The target was a phosphoesterase from Weissella, or possibly one domain of it. Its binding site consisted mainly of β-strands rich in aromatic side chains, together with neighboring loops and part of a helix.

Target sequence: MALEYLTFYQGNLATGFDYIYAKKVENHAFYINAPASLDAAIMDITAESFDFSQENQRNILTDKDLRQFSSVWQNITFQWPNIERQLELITADWQPEYQQQSPGPVKEWGLTVKRDNEEKPYQIIGYNDYPENFSQFVQWLNSYAGGKLR

The starting binder was a nanobody (VHH) of 123 residues: QVQLQESGGGLVQAGGSLRLSCAASERFPGNSTVGWFRQAPGREREFLAQIGWNGKITYYAESVKDRTTISRDNAKNTVYLEMNNLNADDTGIYFCAARVPSPKIGGLPGLYWGQGTQVTVSS

Predicted complex (target, then binder):
Amino acid sequence: MALEYLTFYQGNLATGFDYIYAKKVENHAFYINAPASLDAAIMDITAESFDFSQENQRNILTDKDLRQFSSVWQNITFQWPNIERQLELITADWQPEYQQQSPGPVKEWGLTVKRDNEEKPYQIIGYNDYPENFSQFVQWLNSYAGGKLR
Amino acid sequence: QVQLQESGGGLVQAGGSLRLSCAASERFPGNSTVGWFRQAPGREREFLAQIGWNGKITYYAESVKDRTTISRDNAKNTVYLEMNNLNADDTGIYFCAARVPSPKIGGLPGLYWGQGTQVTVSS
Repeated sequence: MALEYLTFYQGNLATGFDYIYAKKVENHAFYINAPASLDAAIMDITAESFDFSQENQRNILTDKDLRQFSSVWQNITFQWPNIERQLELITADWQPEYQQQSPGPVKEWGLTVKRDNEEKPYQIIGYNDYPENFSQFVQWLNSYAGGKLR
Repeated sequence: QVQLQESGGGLVQAGGSLRLSCAASERFPGNSTVGWFRQAPGREREFLAQIGWNGKITYYAESVKDRTTISRDNAKNTVYLEMNNLNADDTGIYFCAARVPSPKIGGLPGLYWGQGTQVTVSS
């Protein structure tokens, strides 16, 4: 079951969210790790630069095209098979929802995963509650962040 | 883009009640969440309550949980905050905020704040 994309966010309503978006496009894969304050700019670039549904030229990227966007999107094509394997292993026993009461602001997180054998993505949502290996998951997923590389 | 508008503030007598509304310009998706905060002059913003739009899961700050109710009306795209037994410490600007998944692929979260509504509690 091939991974098409994942998104992950964490934060709270008071201070905002950080997010990760990793996606496969044809023979390439791309990754963004950004604070929520950049989500509008990142979404604009994604929509303009990677319209993969209807454009012949933009749907089939060359190495030259990828260099133009390396300051925002990280090319993780070689790491993609490992992401597919580790995502499955790390989240194998995760439940659809985690929640518990807490006296402070609600800490939220969410994971959305779309695989090619499924019509709809699945989501895991957390409110003040976490699977036991959550810190391992976050550290692992952030390990692909390289900043402005390539 | 979601716009949030609070209403229902104003002058309230001590011991009284308030009912604030947070109206959204668009329908909330099922995995969105909405919260209420308040801020008195010179103080940090304080969490009051939060509700998940796809369910009836609610969260309250300990200091107000016994007198506060957060609720929603899906037909009106509105979330309410009701608070009873008000006192002078409840004076401040009340804000709603929402985490709304982006309509783009992946459902990345957007964070939206209302402009706030003043609540003043008189003795």

Residues are numbered sequentially along each chain, not by an antibody scheme. All structures and effects on binding described here were computed by a predictive model, not measured in the laboratory.

In the starting model, the nanobody's CDR3 lay across target Tyr9, Phe17, Tyr19 and Tyr21, while CDR2 met target Gln99, Gln101, Val106 and Glu108. Each mutant was made from, and compared with, the best design so far, called the incumbent.

The mutation Gln50→Lys, in CDR2, was predicted to diminish binding severely. The glutamine had rested against target Leu13 and Val106 and hydrogen-bonded to Glu108. Lysine might seem a natural partner for that glutamate, but the mutant could not be placed reliably on the target. Perhaps a longer, charged side chain was hard to accommodate beside hydrophobic residues, especially with binder Arg99 already paired with the glutamate. The starting design was retained.

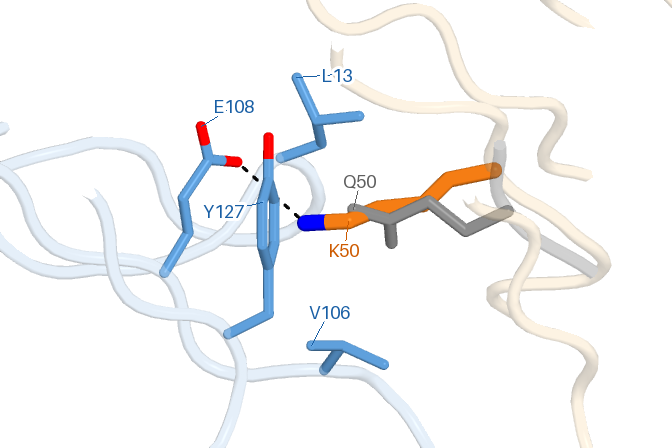
Gln50→Lys is shown with target Leu13, Val106, Glu108 and Tyr127, with the old side chain in gray, the new one in orange and target residues in blue. Only one of the repeated predictions is pictured each time, with dashes for its possible hydrogen bonds; a bond that most other predictions lack is treated as absent in the text.

A mutant combining Arg99→Gln, Ile105→Leu and Pro109→Lys in CDR3 ranked far worse and was discarded. Gln99 still lay against target Tyr9 and Phe17 and found a hydrogen bond to Tyr19, but the arginine's salt bridge to target Glu108 was gone. Lys109 hydrogen-bonded to target Tyr9 while giving up the proline's contact with Phe17, and residue 105 moved from target Tyr5 and Tyr21 to Met43, Thr46 and Ala47. Binder Gln50 also lost its hydrogen bond to the glutamate. The missing charge pair was a plausible cause, although the three mutations could not be judged separately.

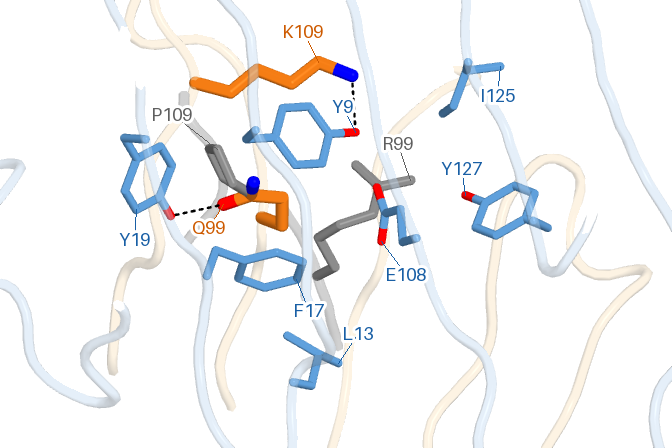
Arg99→Gln and Pro109→Lys are shown among target residues including Tyr9, Phe17, Tyr19 and Glu108.

With Ile105→Leu alone, computed binding went up. The leucine kept the contact with target Tyr21 and exchanged Tyr5 for Met43 in the helix, while binder Thr33 eased away from target Glu108. Leucine branches farther from the backbone than isoleucine, a shape that may have suited this hydrophobic patch better. This mutant became the incumbent, and it suggested that the preceding loss had involved the mutations at binder positions 99 or 109.

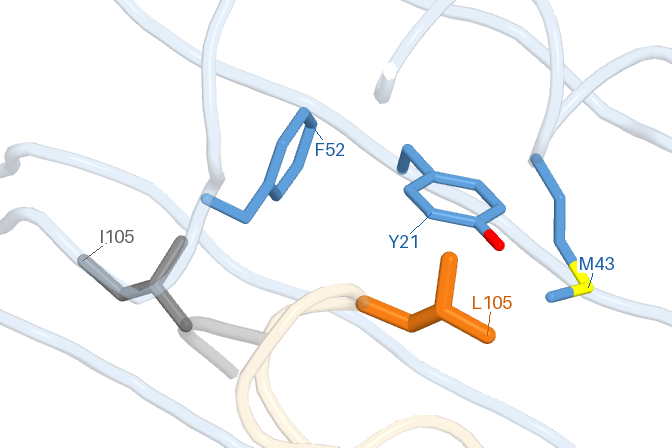
Ile105→Leu is shown with target Tyr21, Met43 and Phe52, with the old binder superimposed on the new pose.

Thr33→Val, in CDR1, was predicted to be damaging and was not kept. The threonine had only grazed target Leu13 and Glu108, whereas the valine leaned on target Tyr127. Replacing a hydroxyl with a methyl group near a carboxylate may have carried a cost, but the contacts offered no clear explanation.

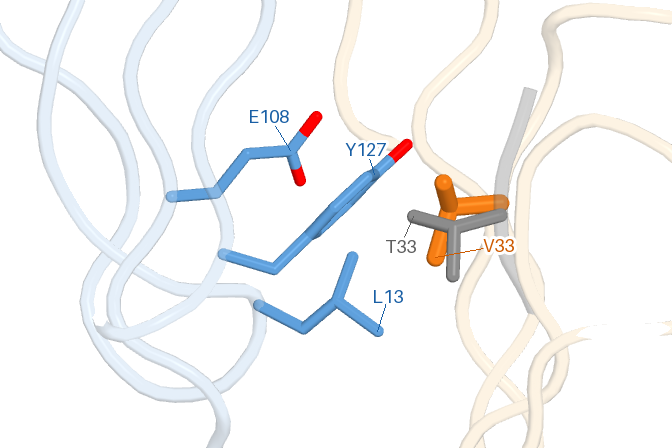
Thr33→Val is shown beside target Leu13, Glu108 and Tyr127.

The CDR3 mutant Pro109→Ile ranked worse, leaving the incumbent in place. Isoleucine touched the same target rings as proline, those of Tyr9, Phe17 and Tyr19, but the backbone hydrogen bond to Tyr19 disappeared. Proline restricts its own backbone, and it probably held the loop in a shape that hydrophobic bulk alone could not maintain.

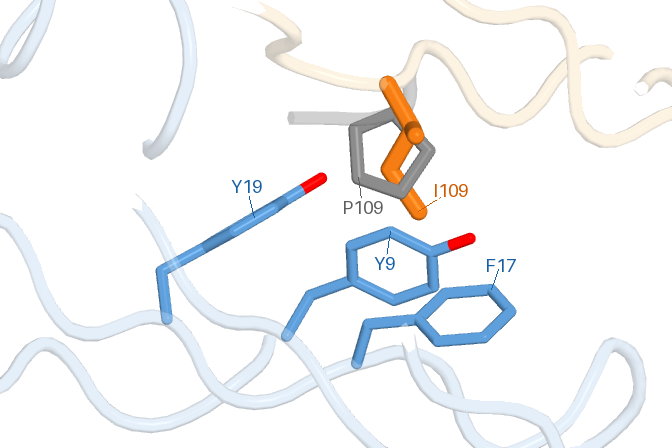
Pro109→Ile is shown against target Tyr9, Phe17 and Tyr19.

Together, Thr33→Val in CDR1 and Pro101→Leu and Gly107→Tyr in CDR3 were predicted to boost binding. Pro101 had made no lasting contact, but Leu101 reached target Tyr9. Gly107 had only skirted the surface, whereas Tyr107 lay against target Thr112, Pro121 and Gln123. Val33 made only glancing contacts. Elsewhere, binder Arg99 gained contact with target Leu13, and the hydrogen bonds from binder Asn31, Gln50 and Arg99 to target Gln123, Glu108 and Tyr9, respectively, were lost.

Since Val33 alone had ranked worse, the added CDR3 packing was the likelier source of the gain, although neither CDR3 mutation was tested alone. All three mutations passed into the new incumbent.

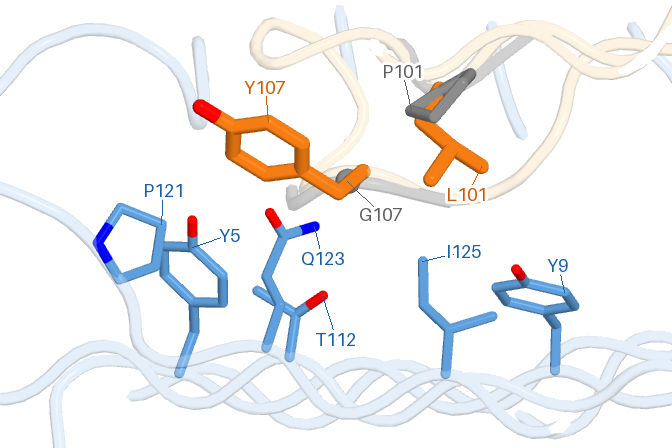
Gly107→Tyr and Pro101→Leu are shown with target residues including Tyr9, Thr112, Pro121 and Gln123.

When Thr58→Ser in CDR2 was combined with Arg99→Pro and Leu111→Lys in CDR3, computed binding went down sharply. Ser58 preserved the backbone hydrogen bond to target Gln101. Pro99, however, replaced none of the arginine's interactions, which had included the salt bridge to target Glu108, a hydrogen bond to Tyr127 and packing against Leu13 and Phe17. Residue 111 left target Leu13 for Tyr19, and the nanobody shifted, pulling its framework Phe47 off target Gly104 and Pro105. Losing the arginine and putting a charge at a hydrophobic contact could both have contributed. The mutant was dropped.

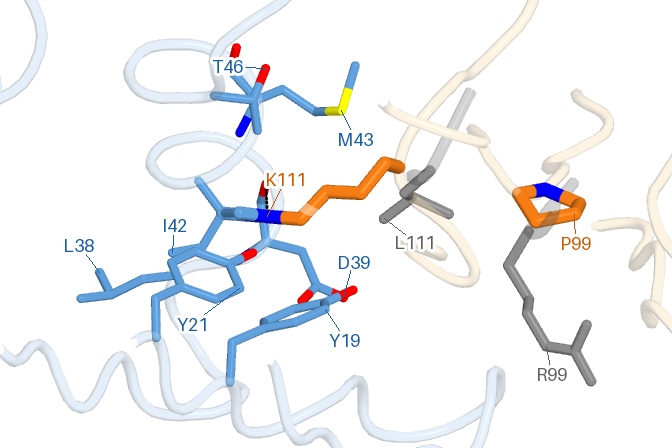
Leu111→Lys and Arg99→Pro are shown with target residues including Tyr19, Tyr21 and Met43, with the old binder superimposed on the new pose.

Asn31→Thr, Lys56→Arg and Pro103→Glu, one in each CDR, left the ranking about the same. Binder positions 31 and 56 had no persistent partner before or after, and Glu103 gave up only the proline's faint contact with target Phe52 and Ser53. Binder Arg99 lost some packing against target Glu108, without evident cost. The mutated positions appeared peripheral, and the incumbent stood.

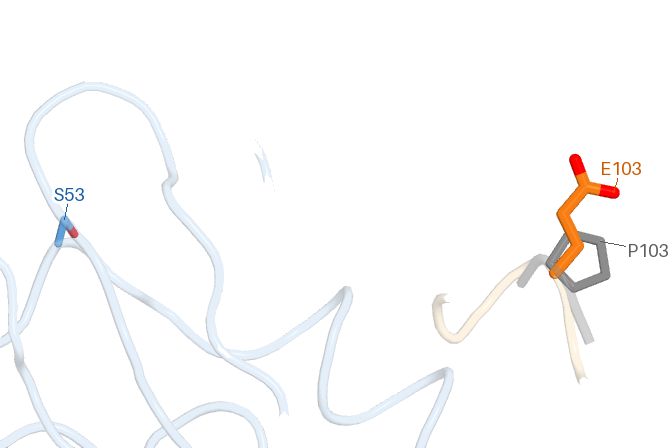
Pro103→Glu is shown near target Ser53.

On its own, Lys56→Arg was predicted to be tolerated, with no advantage that warranted keeping it. Both side chains were positively charged, and neither engaged the target consistently. A new contact between binder Leu105 and target Thr46 made no apparent difference.

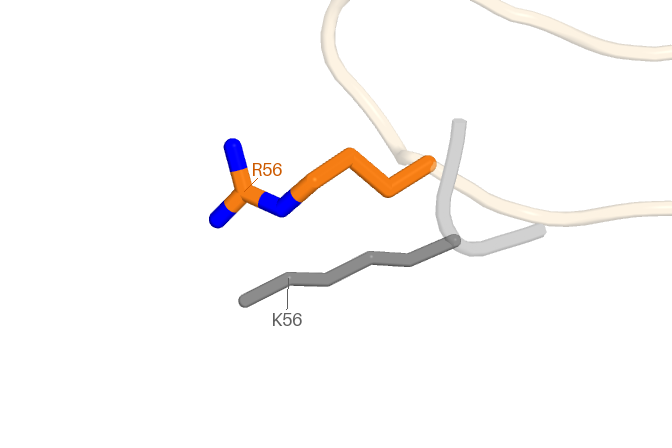
Lys56→Arg is shown with no target residue near enough to draw.

Computed binding hardly moved with Thr58→Ile, which was set aside. This CDR2 residue bonded to target Gln101 through its backbone, which isoleucine could do as well as threonine. Nearby, binder Ile57 gained contact with target Tyr127, while binder Tyr59 lost its hydrogen bond to target Gln99.

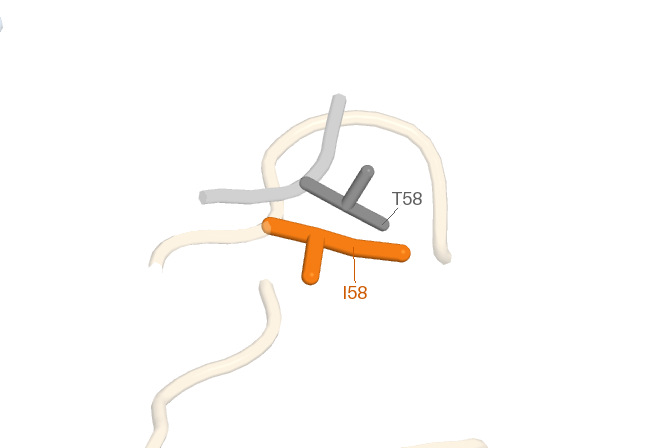
Thr58→Ile is shown without target residues, none being within drawing range.

The CDR1 mutant Val34→Thr ranked level with the incumbent and did not replace it. The two similarly shaped side chains each only brushed target Leu13, so the added hydroxyl presumably had little to disturb at the interface.

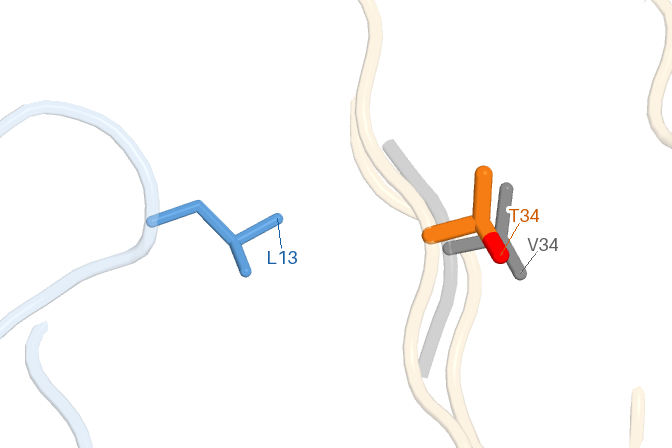
Val34→Thr is shown near target Leu13.

Combining Gly30→Asp in CDR1 with Lys56→Arg and Thr58→Ile was predicted to be neutral. Binder positions 30 and 56 still lacked stable contacts, and the backbone bond from residue 58 to target Gln101 persisted. Binder Ile57 again reached target Tyr127, and binder Tyr59 traded its hydrogen bond with target Gln99 for one with the backbone of Gln100. These small rearrangements seemed to offer no net benefit, and none of the mutations was adopted.

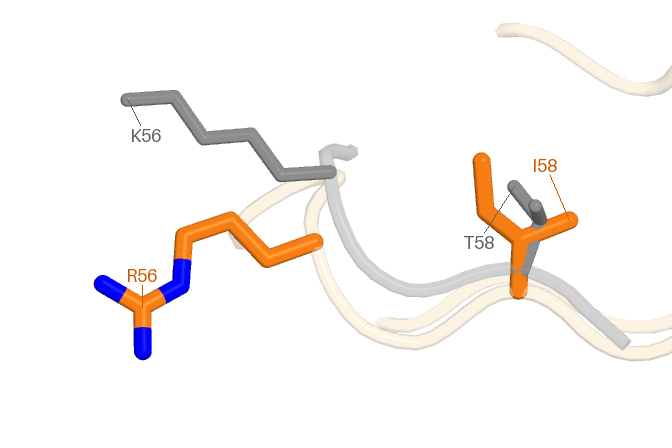
Thr58→Ile and Lys56→Arg are shown with no target residue close enough to include.

Asn54→Ser, in CDR2, left computed binding essentially unchanged. Neither polar side chain found a regular partner on the target, and the incumbent kept its asparagine.

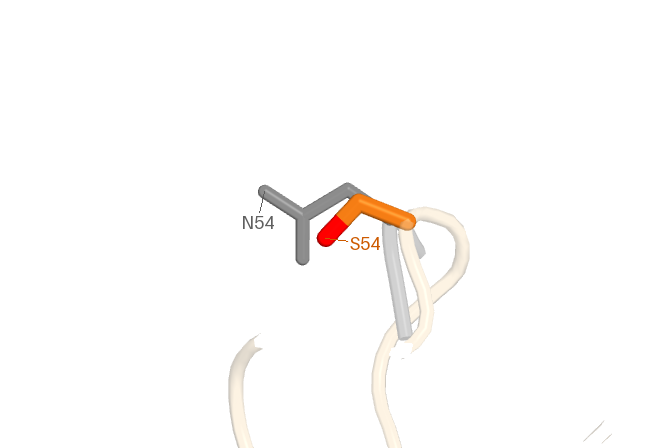
Asn54→Ser is shown with no target residue in drawing range.

The CDR3 mutation Lys104→Tyr was predicted to be tolerated but brought no improvement. The lysine had hovered at the edge of target Ala47, Asp51, Phe52 and Ser53. The tyrosine settled against target Asn59, while neighboring binder Leu105 lost contact with target Met43. The gain and loss may have offset each other, and the lysine was retained.

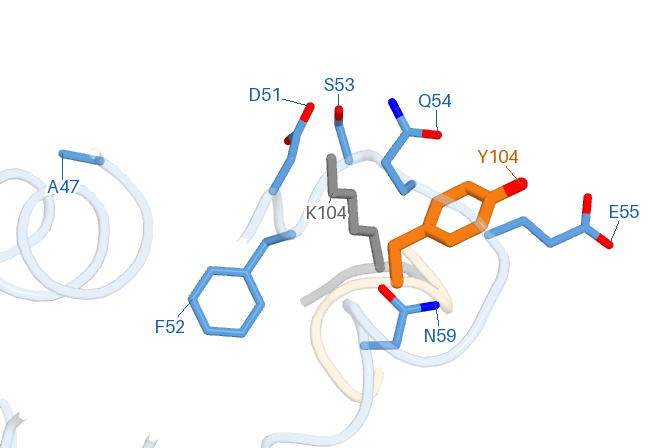
Lys104→Tyr is shown with target residues including Asp51, Phe52, Ser53 and Asn59.

A mutant joining Lys104→Tyr to Gly35→Met in CDR1 and Ile57→Lys in CDR2 ranked worse and was rejected. Met35 pressed against target Leu13, which the glycine had scarcely reached, and binder Gln50 lost its own contact with that leucine. Lys57 lay against target Gln99 as the isoleucine had, Tyr104 now met target Asp44, and binder Leu111 gained contact with target Phe17. Because Tyr104 alone had been neutral, crowding by the methionine or the new charge at position 57 seemed the likelier cause, though neither was isolated.

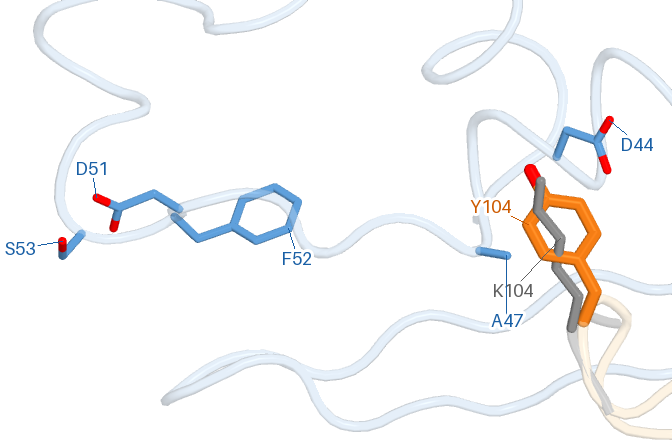
Lys104→Tyr is shown with target Asp44, Ala47, Asp51, Phe52 and Ser53.

With Phe28→Leu in CDR1, computed binding stayed about where it was. Neither residue made sustained contact with the target, and although binder Arg99 slipped off target Leu13, the ranking did not reflect it. The incumbent was unchanged.

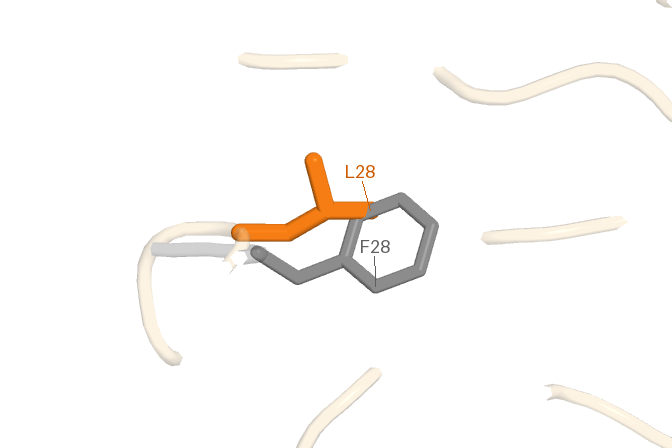
Phe28→Leu is shown with no target residue near enough to appear.

The best design overall carried Thr33→Val, Pro101→Leu, Ile105→Leu and Gly107→Tyr. It ranked better than the starting nanobody, and its interface was predicted with confidence.

Final sequence: QVQLQESGGGLVQAGGSLRLSCAASERFPGNSVVGWFRQAPGREREFLAQIGWNGKITYYAESVKDRTTISRDNAKNTVYLEMNNLNADDTGIYFCAARVLSPKLGYLPGLYWGQGTQVTVSS

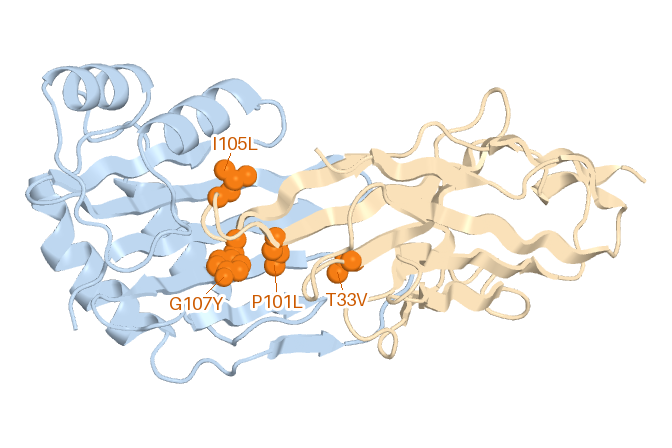
The final complex is shown with the target in pale blue, the binder in pale orange and the side chains that differ from the start as orange spheres.

Taken together, the predictions favored a binder whose CDR3 covered the target's aromatic strands with well-fitted hydrophobic side chains. Leucine was preferred to isoleucine at binder position 105, beside target Met43, and proline to isoleucine at 109, where the backbone bonded to target Tyr19. Binder Leu101 on target Tyr9 and binder Tyr107 on target Thr112, Pro121 and Gln123 were favored as part of a set that included Val33. Amid this packing, the best designs kept arginine at position 99, paired with target Glu108, and a neutral glutamine at 50, against target Leu13 and Val106.

Other binder residues supported the modelled interface but were never varied. Leu108 spanned the target's strands and helix, the Gly106 backbone bonded to target Thr7, Tyr59 bonded to target Gln99, and framework Phe37, Phe47 and Trp113 covered target loops.

The predictions disfavored lysine at binder position 50, valine at 33 on its own, and the combinations that removed Arg99, put lysine at 109 or 111, or brought in Met35 with Lys57. The mutations tried at positions 28, 30, 31, 34, 54, 56, 58, 103 and 104 could be tolerated but gave no computed gain, probably because those side chains contributed little to the interface.